The target is an HU domain-containing protein, or one domain of it: MSDKKDLSIYIEAIKARFAMTDDENKATHKLSTKEVADAINELNPSCAASAQDVYDAMFEAGFVFRAPRGTSGLRFKWLLIEK

The starting binder is a nanobody, numbered sequentially along its chain: QVQLQESGGGLVQAGGSLRLSCAASERISNLFGMGWFRQGPGKEREFAAAIIWDEGFTYYADSVKGRFTISRDNDKNTVYLQMNSLKPDDTAVYYCAATTPTSPRRLTSLKDYDYWGQGTQVTVSS

All structures and effects on binding described here are computed, and none is measured experimentally.

Candidate 1 carries I52L and D54T in CDR2 and is favored by the calculation. Binder Leu52 rests against target Tyr55, as isoleucine did. Thr54 keeps target Leu74, leaves Arg75, and trades a hydrogen bond to the Phe76 backbone for packing against that residue. Elsewhere, binder Phe32 loses target Tyr55, and the binder's Thr102 backbone loses its hydrogen bond to target Arg66. Removing a charge beside nonpolar side chains may outweigh these losses. Both mutations enter the parent sequence, the running best on which each new candidate is built.

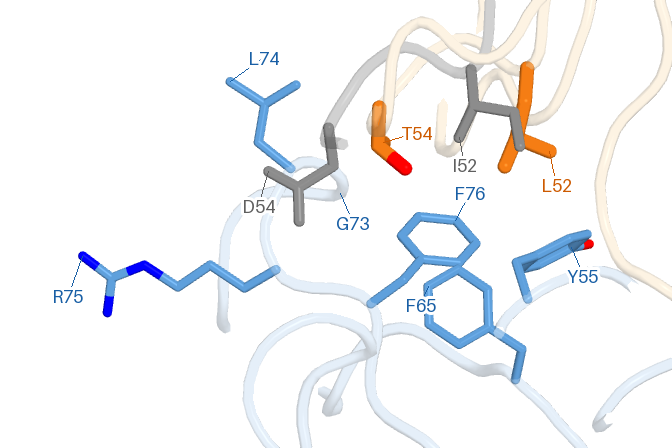
D54T and I52L, with old side chains in gray, new ones in orange and target residues, including Tyr55, Leu74 and Phe76, in blue. Each close-up shows one of several predicted models, with close polar atoms joined by dashes; the text goes by what most predictions agree on, which may be fewer bonds.

Candidate 2 makes F32Y in CDR1, and the modelled interface improves. The ring still lies against target Phe65 and Phe76, while the added hydroxyl allows a hydrogen bond to target Tyr55. Gaining a polar contact without giving up aromatic packing is the likely benefit. Tyr32 is carried forward.

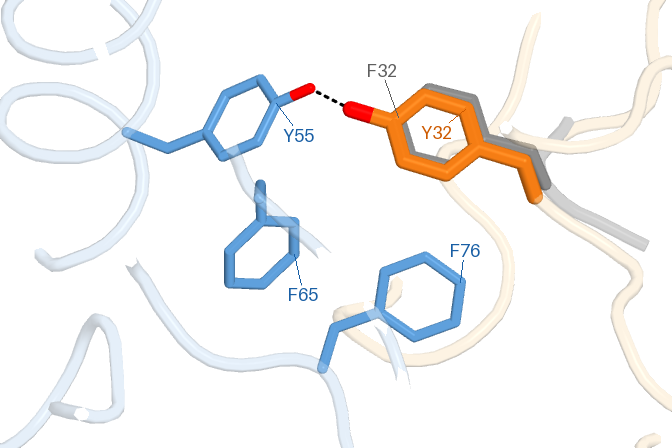
F32Y beside target Tyr55, Phe65 and Phe76.

Candidate 3 combines F57W and P101V and is strongly disfavored by the calculation. In the parent sequence, Phe57 covers target Ala51, Gln52 and Tyr55, while Pro101 touches target Phe76 and hydrogen-bonds through its backbone to target Arg66. The variant cannot be placed reliably. Tryptophan may be too large for this helical surface, or CDR3 may need proline's rigidity.

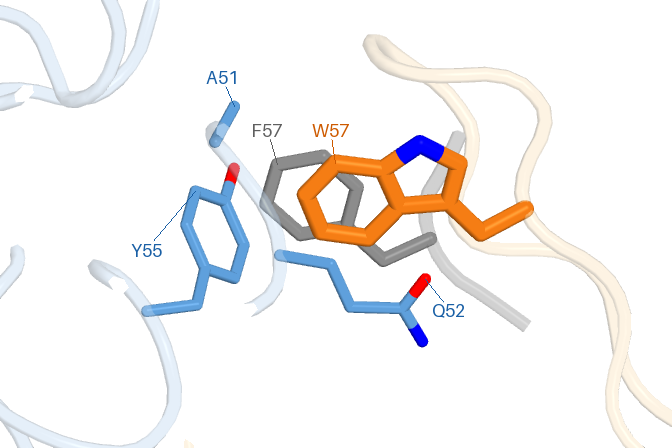
F57W with target Ala51, Gln52 and Tyr55.

Candidate 4, with L52N, E55R and Y59D, is predicted to be very harmful. The original binder side chains meet target Tyr55, Phe65 and Asp56, respectively, but no dependable binding geometry emerges for their replacements. One plausible problem is that Asp59 would put a negative charge beside target Asp56, where tyrosine supplied a hydrogen bond.

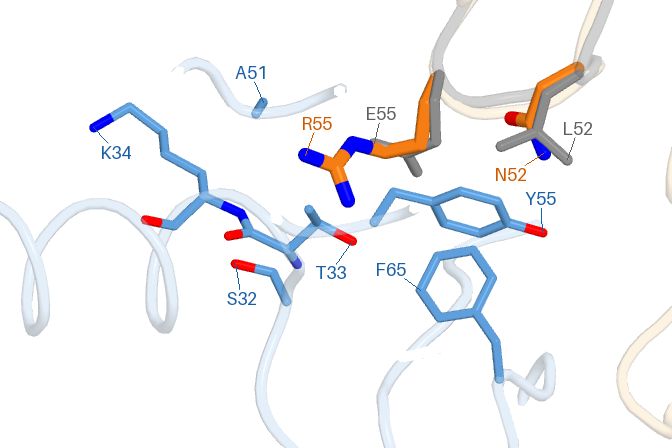
E55R and L52N, overlaid on the earlier design's pose, near target Thr33, Tyr55 and Phe65.

Candidate 5 introduces W53I, T54Y and T102D, and the modelled interface improves greatly. Where Thr54 touched target Leu74 and Phe76, Tyr54 spans Phe65, Arg75 and Phe76. The binder's Asp102 backbone hydrogen-bonds to target Arg66, which Thr102 only grazed in the parent sequence. Position 53 has no persistent target contact before or after. Binder Glu55 also gains a hydrogen bond to target Thr33, and binder Pro104 reaches target Val64. A ring at 54 plausibly suits its aromatic and arginine neighbors, though its share of the gain is not isolated. All three mutations join the parent sequence.

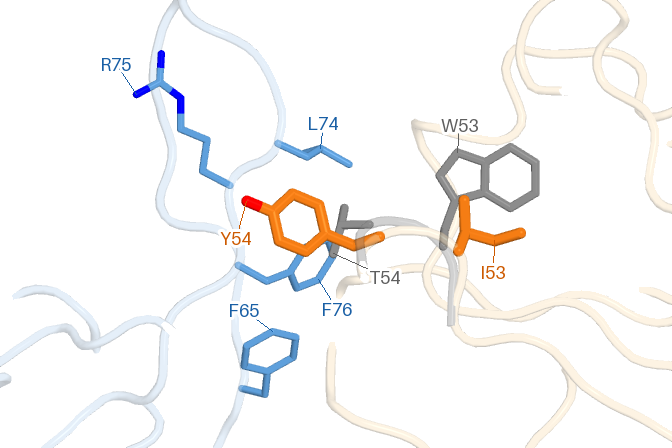
T54Y and W53I with target Phe65, Leu74, Arg75 and Phe76.

Candidate 6 places T99E, T100D and D112E in CDR3 and is predicted to impair binding. None of these positions steadily touches the target, with either side chain. Binder Pro104 loses target Val64, which hints at an indirect effect on the loop, but the contacts offer no firm explanation.

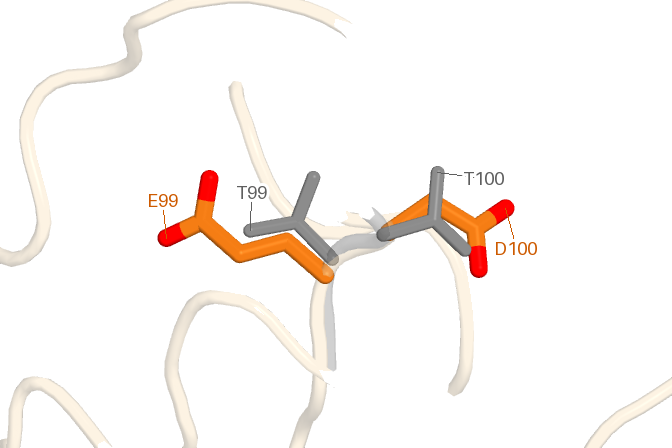
T99E and T100D, with no target residue close enough to draw.

Candidate 7 tries T99E and T100D with K111E and is predicted to be harmless, though no better. The mutated positions again lack stable target contacts. Binder Asp102 loses its backbone bond to target Arg66, and binder Pro104 leaves target Val64, suggesting that neither contact is essential. The parent sequence stays as it is.

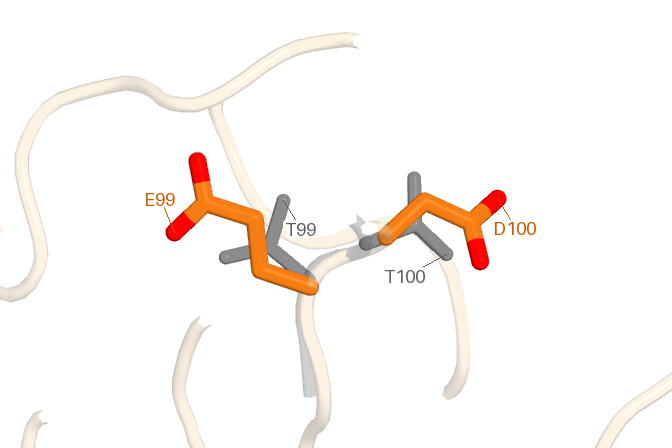
Binder mutations T99E and T100D, with no target residue in drawing range.

Candidate 8 tests D112E alone, and predicted binding is essentially unchanged. Neither acid engages the target consistently, so the extra methylene appears to matter little. The mutation is not kept.

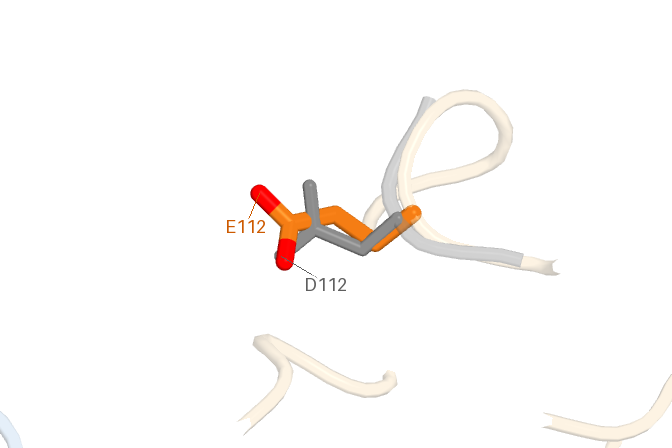
D112E, with no target residue near enough to show.

Candidate 9 pairs S29G with D102P, and the modelled interface deteriorates. Binder position 29 only brushes target Leu74 in either form. Pro102 leans against target Arg66 without the backbone hydrogen bond of Asp102. Since candidate 7 loses that bond harmlessly, the cost may instead come from proline's backbone constraint, the missing charge or glycine's flexibility.

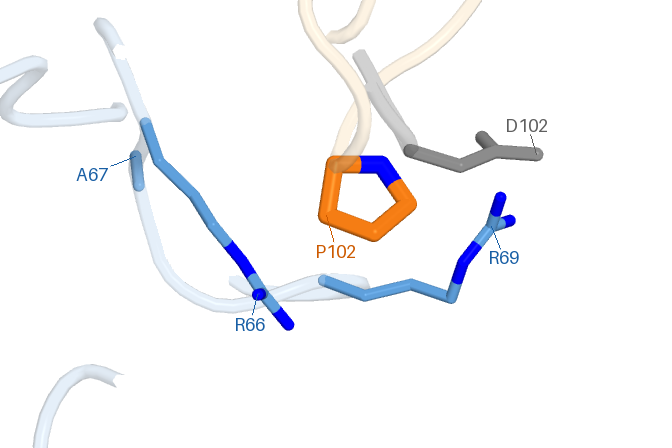
D102P beside target Arg66, Ala67 and Arg69.

For candidate 10, T100D with K111E, the calculation shows no clear preference. Neither position holds a target contact before or after, which is consistent with tolerance of added negative charge here. Neither mutation is retained.

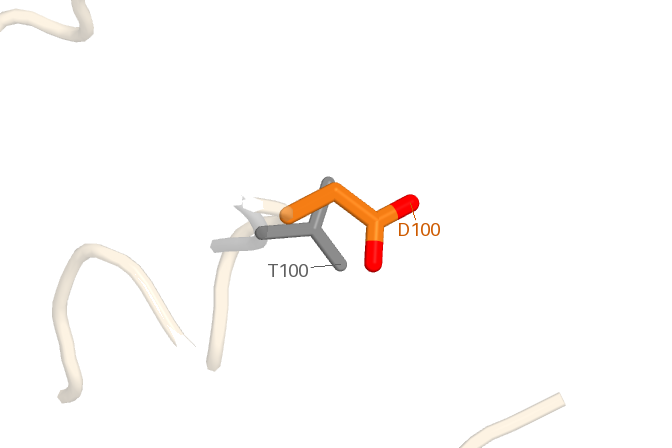
T100D, with no target residue close enough to appear.

Candidate 11 changes a run of CDR2 with F57I, T58N and Y59M and is predicted to impair binding severely. Ile57 touches target Thr33 and Ala51, giving up Gln52 and Tyr55. Asn58 lacks the backbone hydrogen bond that Thr58 made to target Gln52. Met59 meets target Gln52 and Tyr55 instead of bonding to Asp56. Binder Leu52 and Glu55 gain contacts, while Asp102 and Pro104 lose theirs. The new packing seems a poor substitute for the rings and hydrogen bonds along the target helix.

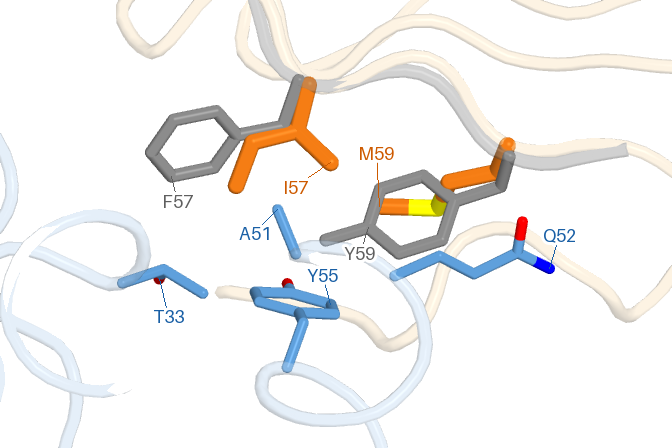
F57I and Y59M near target Thr33, Ala51, Gln52 and Tyr55, with the old binder overlaid on the new pose.

With L52Q and Y54E in candidate 12, the modelled interface deteriorates sharply. Gln52 only skims target Tyr55, where leucine packed. Glu54 forms a salt bridge with target Arg75 and a hydrogen bond to the Phe76 backbone, but lacks tyrosine's contact with Phe65. The binder shifts, separating its Glu55 from target Phe65 and breaking its Arg106 salt bridge to target Glu60. The new polar bonds apparently cannot make up for these losses.

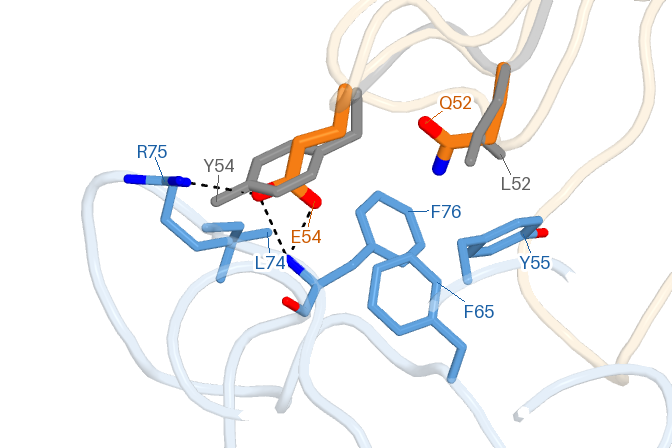
Y54E and L52Q among target Tyr55, Phe65, Arg75 and Phe76.

Candidate 13 carries Y59T, D102G and R106I and is heavily disfavored by the calculation. Its placement on the target is uncertain. In the parent sequence, Tyr59 bonds to target Asp56, Asp102 to target Arg66, and Arg106 lies against target Phe59 while pairing with Glu60. Isoleucine cannot form that salt bridge, threonine may fall short of its partner, and glycine may loosen CDR3.

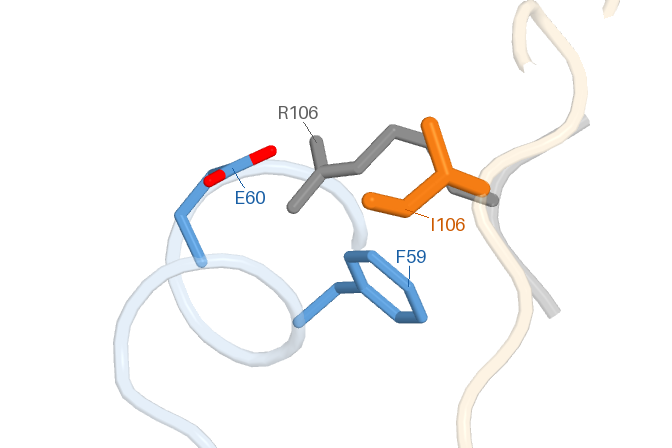
R106I, overlaid on the earlier design's pose, beside target Phe59 and Glu60.

Candidate 14, N30R with L52W, is predicted to be highly harmful. Binder Asn30 had only a marginal contact with target Leu74, whereas Leu52 sat against target Tyr55. Crowding by tryptophan is a reasonable guess, but the variant has no trustworthy pose, and the arginine could also contribute.

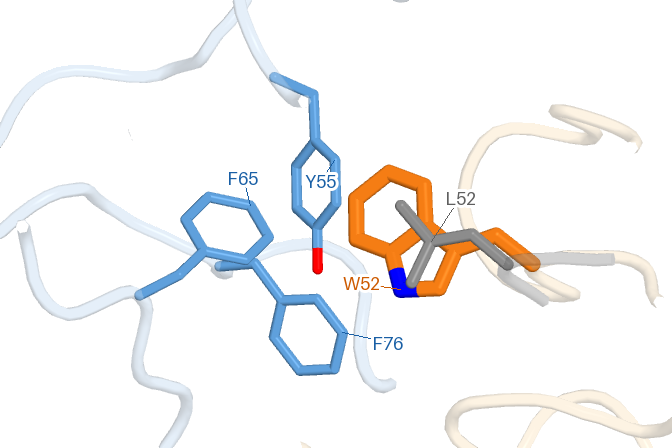
L52W with target Tyr55, Phe65 and Phe76.

Candidate 15 brings together Y54M, F57Y and D102E, and the modelled interface deteriorates markedly. Tyr57 preserves phenylalanine's contacts, but Met54 gives up target Phe65, Arg75 and Phe76 and scarcely reaches Leu74. Glu102 only grazes target Arg66, and the binder's Glu55 bond to target Thr33 and Pro104 contact with target Val64 disappear. Losing the ring at 54 is the likeliest cause, although it is not tested alone.

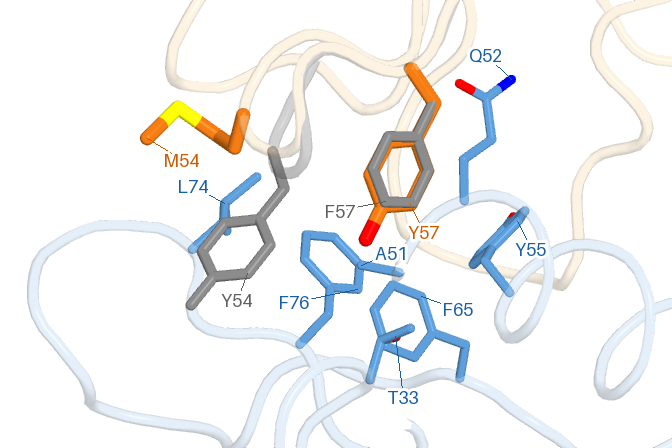
F57Y and Y54M with target residues including Gln52, Tyr55, Phe65 and Phe76.

Candidate 16 restores starting residues through Y32F, Y54D and D102T, which the calculation strongly disfavors. Phe32 touches target Tyr55 but cannot hydrogen-bond to it. Asp54 bonds to the target Phe76 backbone yet misses Phe65, and Thr102 keeps little contact with target Arg66. The result agrees with candidate 2 on the hydroxyl at 32 and again suggests that an acid serves poorly at 54.

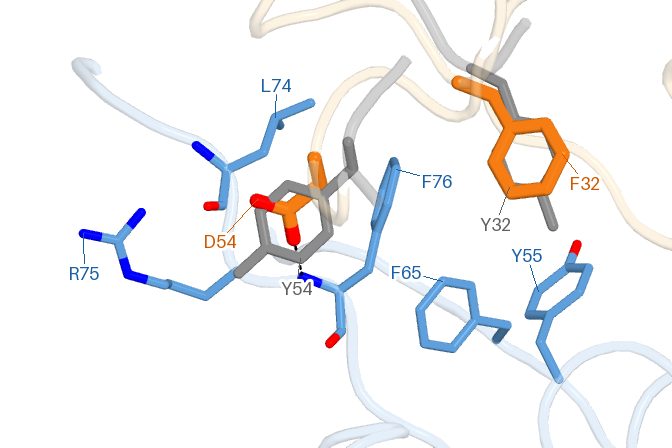
Y54D and Y32F near target Tyr55, Phe65, Arg75 and Phe76.

Candidate 17 combines K111E and D112E and is predicted to be neutral. Both positions remain without a lasting target contact, which may explain why even a charge reversal has so little effect. The parent sequence is kept.

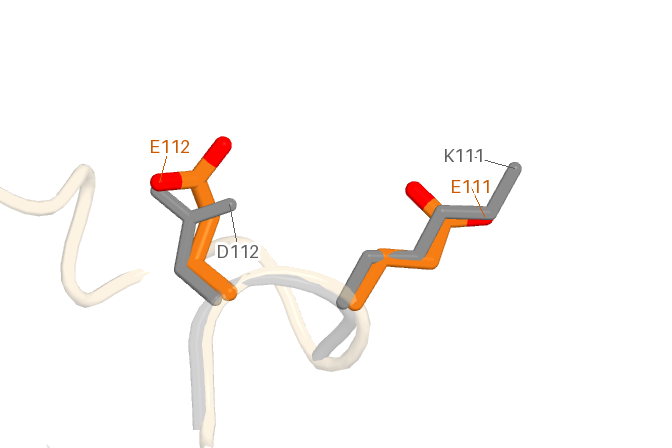
K111E and D112E, with no target residue near enough to include.

Candidate 18, with Y32F, L52I and Y54D, is predicted to impair binding greatly. Ile52 still meets target Tyr55, but Phe32 lacks the hydrogen bond to it. Asp54 makes only glancing contact with the target loop that tyrosine covered, and binder Tyr59 loses its packing against target Asp56. Ile53 and Asp102 remain in this binder, so they seem insufficient to sustain the earlier gains.

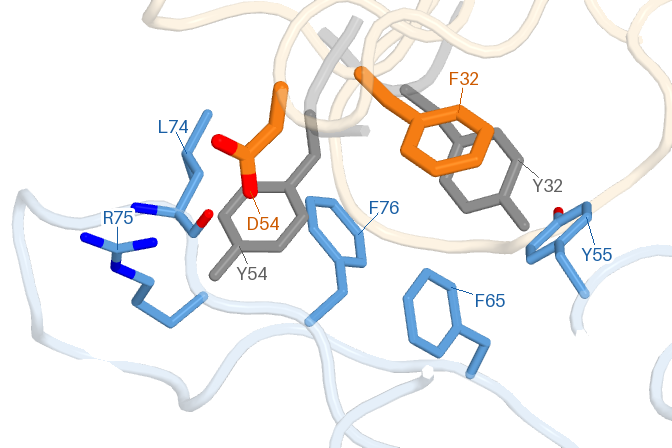
Y54D and Y32F with target Tyr55, Phe65, Leu74, Arg75 and Phe76.

Candidate 19 introduces Y59R and P101F and is strongly disfavored by the calculation. It replaces the tyrosine bonded to target Asp56 and the proline resting on target Leu74 and Phe76, and no convincing pose results. Arginine could in principle pair with the acid, and phenylalanine with the nonpolar patch, so shape or loop conformation may be the obstacle.

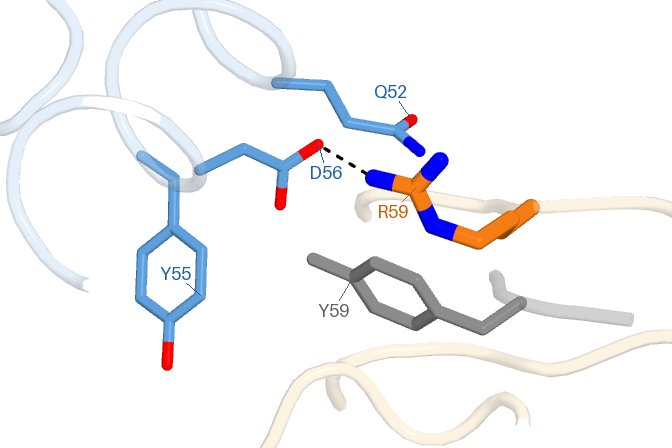
Y59R beside target Gln52, Tyr55 and Asp56.

The best design overall is candidate 5, which has a confidently modelled interface and is strongly favored over the start. It carries F32Y, I52L, W53I, D54Y and T102D: QVQLQESGGGLVQAGGSLRLSCAASERISNLYGMGWFRQGPGKEREFAAAILIYEGFTYYADSVKGRFTISRDNDKNTVYLQMNSLKPDDTAVYYCAATTPDSPRRLTSLKDYDYWGQGTQVTVSS

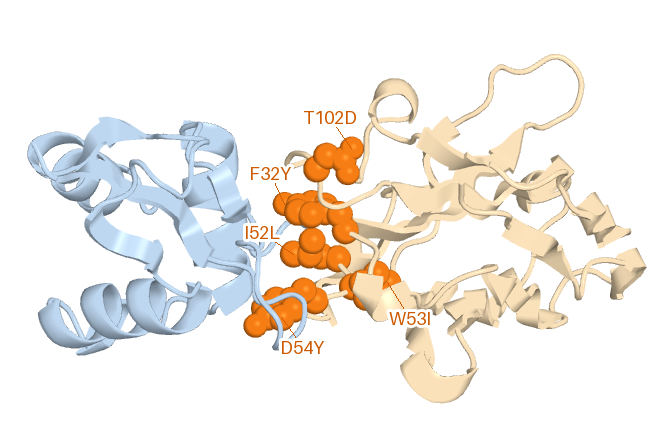
The whole final complex, with the target in pale blue, the binder in pale orange and side chains that differ from the start as orange spheres.

The predictions favor a binder that covers the target's aromatic residues Tyr55, Phe65 and Phe76. Tyrosine at binder position 32 has the clearest support, combining ring packing with a hydrogen bond. Evidence from combined mutations points to tyrosine at 54, against target Phe65, Arg75 and Phe76, and a medium-sized aliphatic residue such as leucine at 52. Along the target helix, the favored binder keeps Phe57 over target Ala51, Gln52 and Tyr55, the Thr58 backbone bonded to target Gln52, and Tyr59 bonded to target Asp56. Binder Glu55 links target Thr33 and Phe65.

In CDR3, the preferred arrangement has Pro101 against target Leu74 and Phe76, Asp102 at target Arg66, Pro104 at target Val64, and the long, positive Arg106 across target Phe59 and Glu60. Binder positions 99, 100, 111 and 112 accept acids in most combinations tried, but offer no predicted gain. The calculation disfavors candidates with polar or very bulky residues at 52, acids or methionine in place of Tyr54, or replacements for Phe57, Tyr59, Pro101, Asp102 or Arg106, although each of these changes is tested only alongside others.